The starting design is an antibody Fv that sits against the strands and loops of an Ig-like domain from human Obscurin-like protein 1.

Target: PERIVHPAARSLDLHFGAPGRVELRCEVAPAGSQVRWYKDGLEVEASDALQLGAEGPTRTLTLPHAQPEDAGEYVCETRHEAITFNVILAEPPVQ

Starting design: VH: QVQLVQSGAEVKKPGASVKVSCKASGYSFTTSLMHWVRQAPGQGLEWMGRIYPSDGSTKYAPRLQDRVTMTRDTSTSTVYMELSSLRSEDTAVYYCARQGFFEKKQSYWGQGTTVTVSS VL: DVVMTQSPLSLPVTLGQPASISCKSSQSLVGRFKSKALNWFQQRPGQSPRRLIYEISNRESGVPDRFSGSGSGTDFTLKISRVEAEDVGVYYCMQMLQTPWTFGQGTRLEIK

Predicted structure:
């Protein structure tokens, strides 16, 4: 079956400061496994605001200049497995 | 095969709370979003919010967010929607609905739970 | 909130004839990530809604090919190429660009 072998966890939290760079990364097996990426349940595609990468087993989603509204639930899925990245806007520092 | 089975009809008085359950079977419970949608008699559909069962994270419609709570129990594959401080305008059929991913994308809806709020 | 406006609200159709339902959004549904944030649902009398079309134009599994969706930006259309008796019901569009996700008012399709 087509698997997500790294990370082992199926849900991860990731905090970012907006605007800022966000990178979501996973590894698949077999290395040629196709993935789809979703934000809040909608499939996303590469655009000026969102880059998708595939190199060897590595699959990435990059937001080069993530905005506050880009916070949300991102999913990477193969034919058989999925992993969730909860992308959370970081609170400003408290003095 | 995918099934969403909701709890039975409820009659409530204004000011009370209601908790509707939605039990999922036939798919991996933690890999799909679960939505709640309601429909007042003779009216259209209103999205109430959604929960992601893997970590329990929620988003609610702003009109309802001070009165609605969605939770899940992964051991029973069940999602709950609780609406407090009920008013007559909360009389509606409440539906849970699932959206899956990839090969399991198909949307499924529960059978609906009628909640009647009357004095 | 994004307002979804359907027309017509009532659509009587002769069996075997085409039907077309319009859905317009109060703002563009083209997202920053090229998402296709428009679904169509059908609710037959006495039944739960079911999704017919997801992401503007993709038919749900088990939905007949006489149903099709199209559109972009703010203007979307559901078409039924040849209406059958089982198509009676209310049809809703729904946007998923931003919360709260919102539905159109519904279009009641009836056989005349």
């Amino acid at each position: 079956p087509e698997r997500i072998v790294h990370p082992a966890a199926r849900s991860l939290d990731l905090h970012f400061g907006a605007p800022g760079r966000v990178e979501l990364r996973c590894e698949v097996a077999p290395a040629g496994s196709q993935v789809r990426w979703y934000k809040d349940g909608l499939e996303v595609e590469a655009s000026d605001a969102l880059q998708l990468g595939a190199e060897g087993p590595t699959r990435t989603l990059t937001l080069p200049h993530a905005q506050p509204e880009d916070a949300g639930e991102y999913v990477c899925e193969t034919r058989h497995e999925a992993i969730t990245f909860n992308v959370i806007l970081a609170e400003p520092p408290v003095q | 095969q995918v099934q969403l089975v909701q709890s039975g009809a409820e009659v409530k008085k204004p000011g009370a709370s209601v908790k509707v359950s939605c039990k999922a079977s036939g798919y991996s419970f933690t890999t799909s979003l679960m939505h709640w949608v309601r429909q007042a008699p003779g009216q259209g559909l209103e999205w109430m919010g959604r929960i992601y069962p893997s970590d329990g994270s929620t988003k609610y419609a702003p009109r309802l967010q001070d009165r609605v709570t969605m939770t899940r129990d992964t051991s029973t594959s069940t999602v709950y929607m609780e609406l407090s401080s009920l008013r007559s305008e909360d009389t509606a059929v409440y539906y849970c609905a699932r959206q899956g991913f990839f090969e399991k994308k198909q949307s499924y809806w529960g059978q609906g739970t009628t909640v009647t709020v009357s004095s | 909130d994004v307002v979804m406006t359907q027309s017509p609200l009532s659509l009587p159709v002769t069996l075997g004839q085409p039907a077309s339902i319009s859905c317009k959004s109060s703002q563009s549904l083209v997202g920053r990530f090229k998402s296709k944030a428009l679904n169509w649902f059908q609710q037959r009398p006495g039944q739960s809604p079911r999704r017919l079309i997801y992401e503007i134009s993709n038919r749900e599994s088990g939905v007949p090919d006489r149903f099709s969706g199209s559109g972009s930006g703010t203007d979307f259309t559901l078409k039924i190429s040849r209406v059958e008796a089982e198509d009676v019901g209310v049809y809703y569009c729904m946007q998923m660009l931003q919360t709260p996700w919102t539905f159109g008012q519904g279009t009641r399709l009836e056989i005349k």

All structures here are predicted, and every change in binding is computed from them rather than measured. Numbering is sequential along each chain, with no antibody scheme.

VL F33 nestles among target K39, V44, A49, L50, L63, D70 and Y74, while VL R32 forms a salt bridge with target D70. VL S35 and M96 rest against target L42. VH Y52 lies on target E73 and T84, and VH R50, E103 and K105 pair with target D40, R79 and E43, respectively. Each trial modifies the best design so far, called the template.

## Trial 1: VH position 99

VH Q99N scores level with the template and is not kept. The glutamine, in CDR-H3, hydrogen-bonds to the backbone of target G41. Asparagine offers the same amide one carbon shorter, loses that bond and only grazes target D40. The pose shifts, and new bonds from VH L33 and R50 may compensate.

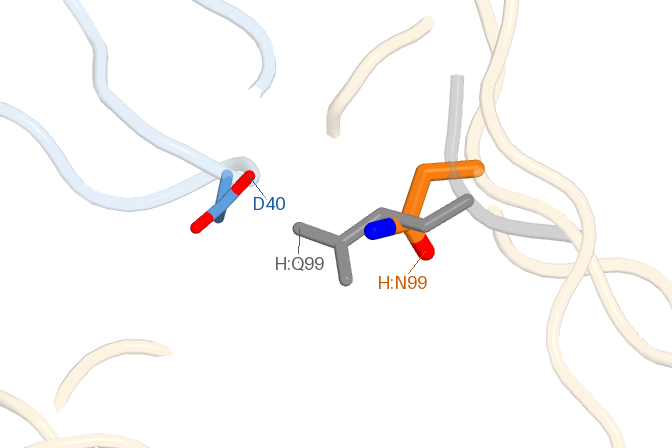
VH Q99N near target D40, with the old binder laid onto the new pose (old side chain gray, new orange, target blue). These views use one predicted model apiece and draw its polar contacts as dashes; the text counts only contacts that most of the models share.

## Trial 2: VH position 99 again

VH Q99S is computed to be unfavorable. Serine also loses the bond to target G41 and finds no steady partner. VH F101 gains packing against target R79, H80 and E81, but apparently too little to make up the loss. Glutamine stays.

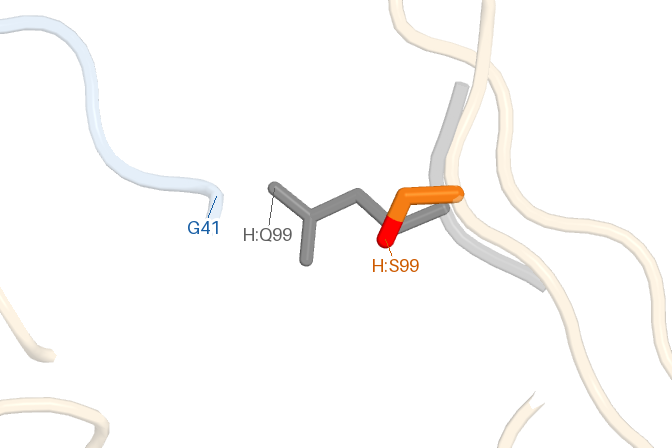
VH Q99S beside target G41.

## Trial 3: VH 54, VL 34 and 96

VH S54N with VL K34G/M96I scores below the template. VH N54 bonds to the backbone of target R10, where serine only brushed target S11. VL G34 gives up the lysine's packing on target E45 and S47 and its bond to target A46, while VL I96 keeps contact with target L42. No single replacement can be blamed.

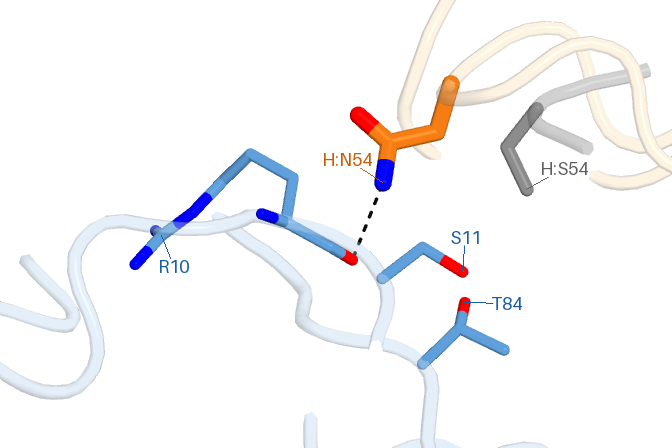
VH S54N with target R10, S11 and T84.

## Trial 4: VH 52 and 54, VL 60

The combination of VH Y52L/S54N and VL E60S is computed to be unfavorable. VH L52 still lies against target E73 and T84 but has no hydroxyl to bond with the latter. VH N54 bonds to target S11 and T84. Neither residue at VL 60 holds a target contact, and the contacts leave the decline unexplained.

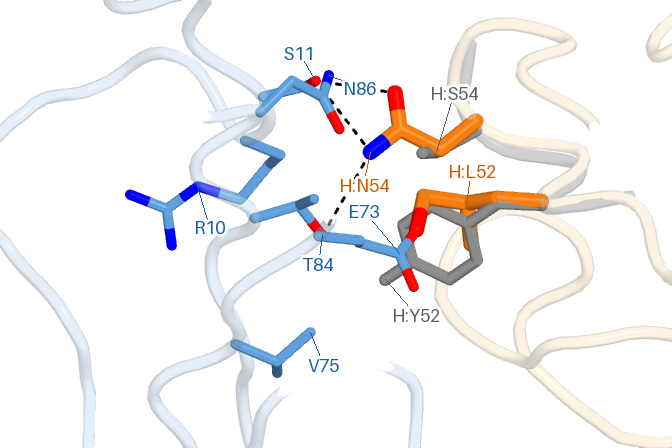
VH Y52L/S54N among target R10, S11, E73, V75, T84 and N86.

## Trial 5: VL position 37

VL A37M scores below the template. Alanine scarcely reaches target L42, whereas methionine presses against it. Nearby, VL R32 loses its packing on target A49, and VL K34 its packing on target E45. The added bulk may displace CDR-L1, so that a new hydrophobic contact costs more than it brings.

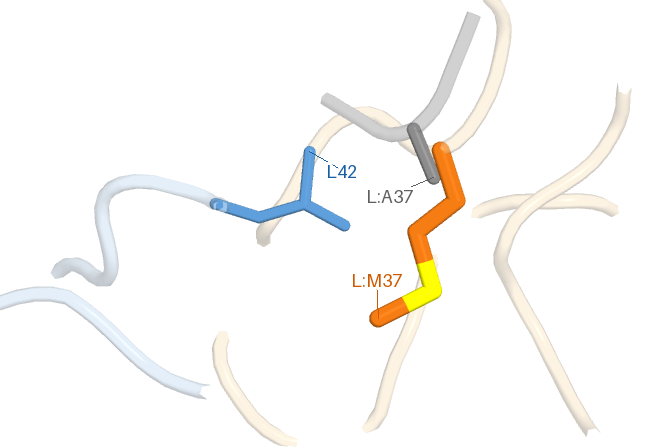
VL A37M beside target L42.

## Trial 6: VH 52 and 54

VH Y52L/S54N is computed to be neutral, so the template stands. Leucine retains only the tyrosine's packing on target T84, while asparagine meets target R10 and bonds to the backbone of target A82. Gain and loss may cancel. Trial 4 differs only by VL E60S, which suggests that replacement is costly in this background.

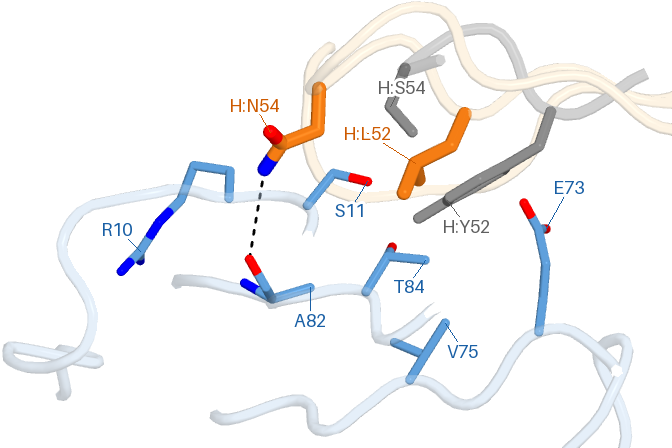
VH Y52L/S54N with target R10, S11, E73, V75, A82 and T84.

## Trial 7: VH position 52

VH Y52R scores about the same as the template and is set aside. Arginine preserves the packing on target E73 and T84, adds a salt bridge to the former and moves the hydrogen bond from target T84 to N86. Charged groups must shed water to pair, which may offset the bridge's value.

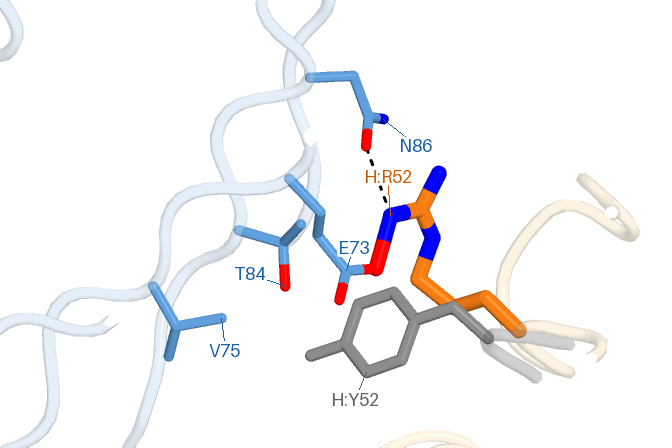
VH Y52R with target E73, V75, T84 and N86.

## Trial 8: VH 30, 32 and 54

VH T30L/S32G/S54N scores slightly above the template and takes its place. Neither VH T30 nor S32 had a steady contact. Now VH L30 brushes target R10 and A82, and the VH G32 backbone bonds to target E77. VH N54 bonds to target R10 and T84 and rests on target A82. Glycine may let CDR-H1 approach more closely, but the small gain belongs to all three together.

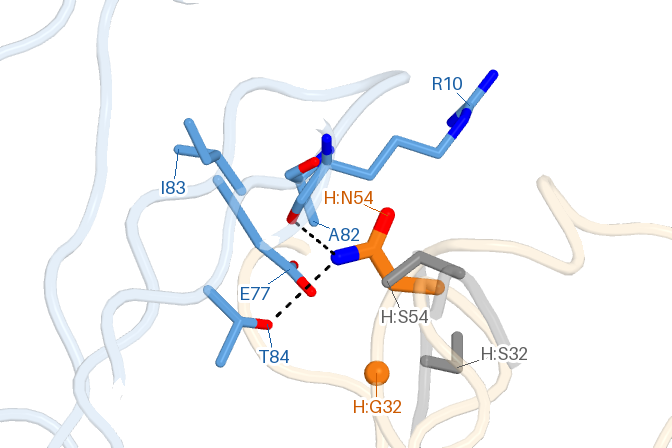
VH S32G/S54N with target R10, E77, A82, I83 and T84, the old binder laid onto the new pose.

## Trial 9: VL 60 and 96

VL E60S/M96I is computed to be favorable, and both replacements carry forward. VL 60 still has no steady contact, and isoleucine succeeds methionine against target L42. A stiffer, branched side chain may suit that leucine, and shedding a negative charge may suit this acidic target. Neither effect is isolated, and each replacement has appeared in an unfavorable combination, so context probably matters.

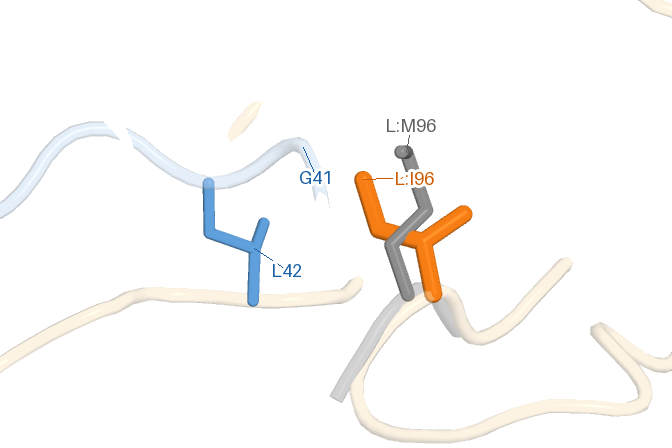
VL M96I beside target G41 and L42.

## Trial 10: VL position 34

On its own, VL K34G scores above the template and is adopted. Lysine lies along target E45 and S47, whereas glycine hardly reaches target E45, and the salt bridge from VH K59 to target D40 also disappears. These losses do not explain a gain. Glycine may ease the backbone turn beside VL F33, although any such benefit is not enough in the trial 3 combination.

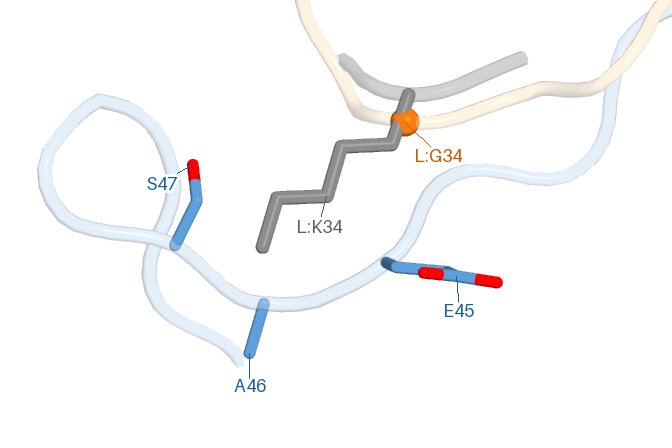
VL K34G with target E45, A46 and S47.

## Trial 11: VH 30 and 52

VH L30T/Y52R is computed to make little difference and is not retained. Threonine exchanges a glancing contact with target A82 for a bond to the backbone of target H80. Arginine stays against target V75 and trades the tyrosine's bond to target E77 for a salt bridge with target E73. As in trial 7, that bridge comes with no net predicted gain.

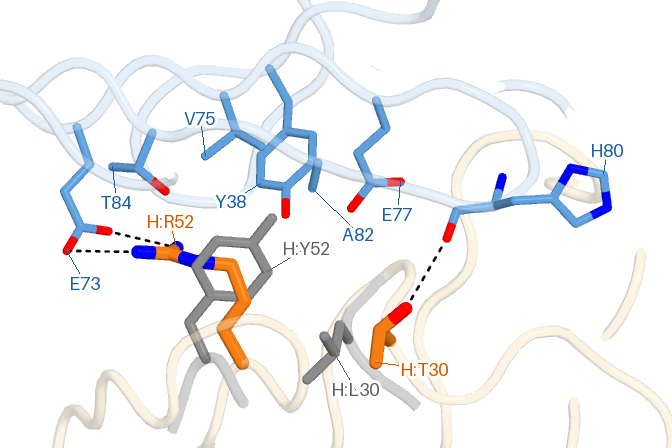
VH L30T/Y52R among target Y38, E73, V75, E77, H80, A82 and T84.

## Trial 12: VH position 32

VH G32Y scores far below the template. The backbone bond to target E77 is lost, and the ring settles on target A82. The pose shifts, taking VH S28 and T31 off target H80. Most likely a large side chain cannot fit where the loop runs so close to the target. Glycine remains.

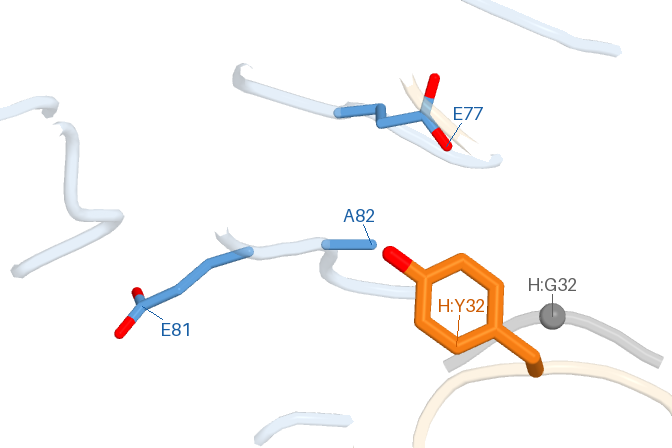
VH G32Y with target E77, E81 and A82, the old binder laid onto the new pose.

## Trial 13: VH 101 and VL 35

VH F101M with VL S35A scores on a par with the template, which stays unchanged. Methionine covers target Y38 and G41 as phenylalanine does, adds target E77 and shifts a backbone bond from target R36 to Y38. Alanine, like serine, touches target L42. The preserved packing probably accounts for the tolerance.

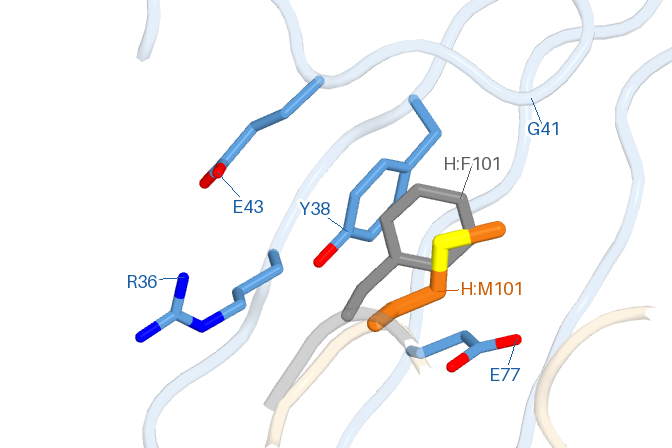
VH F101M with target R36, Y38, G41, E43 and E77.

## Trial 14: VH position 52 again

VH Y52L is computed to be favorable and joins the template. Tyrosine rests on target V75 and bonds to target E77, while leucine packs against target E73 instead. Around it, VH S28 bonds to target R79, VH L33 meets target Y38 and VH D55 bonds to target T84, leaving the like charge of target E73. The smaller side chain may let these loops settle, though its earlier combinations show no benefit on the starting template.

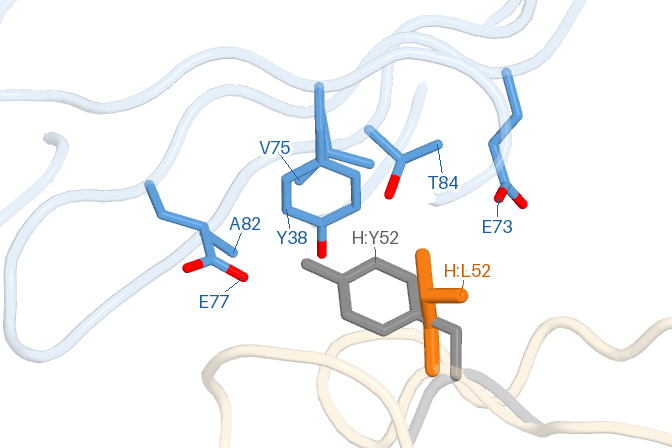
VH Y52L with target Y38, E73, V75, E77, A82 and T84.

## What this target wants

The best design carries VH T30L/S32G/Y52L/S54N and VL K34G/E60S/M96I. It scores far above the start, and its interface is predicted with confidence.

Final design: VH: QVQLVQSGAEVKKPGASVKVSCKASGYSFLTGLMHWVRQAPGQGLEWMGRILPNDGSTKYAPRLQDRVTMTRDTSTSTVYMELSSLRSEDTAVYYCARQGFFEKKQSYWGQGTTVTVSS VL: DVVMTQSPLSLPVTLGQPASISCKSSQSLVGRFGSKALNWFQQRPGQSPRRLIYEISNRSSGVPDRFSGSGSGTDFTLKISRVEAEDVGVYYCMQILQTPWTFGQGTRLEIK

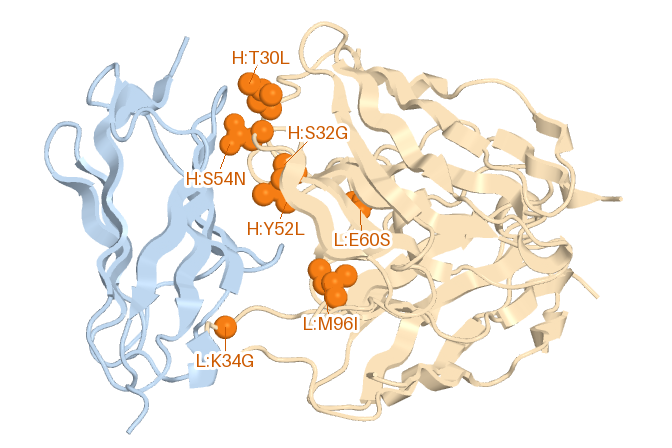
The final complex, with the target pale blue, the binder pale orange and side chains that differ from the start as orange spheres.

On the VL side, the predictions favor a design with an aromatic VL F33 in the largely hydrophobic patch of target V44, A49, L50 and L63. It is flanked by a positive VL R32, paired with target D70, and a flexible VL G34. Target L42 takes an aliphatic residue at VL 96 and a small one at VL 35.

On the VH side, they favor glycine at 32 for a backbone bond to target E77, leucine at 52 against target E73, and asparagine at 54 between target R10 and A82. VH Q99 reaches the backbone of target G41, and either phenylalanine or methionine at VH 101 covers target Y38. VH F102 spans target Q34 to R36 and E77 to R79, while VH R50, K59 and K104 pair with target E73, D40 and E43. These four, like VL R32 and F33, are never varied, so their roles rest on modelled contacts alone.

The predictions argue against bulk at VH 32 above all, and also against methionine at VL 37 and serine at VH 99. An extra contact or salt bridge does not reliably help, and each replacement needs judging on the template that will carry it.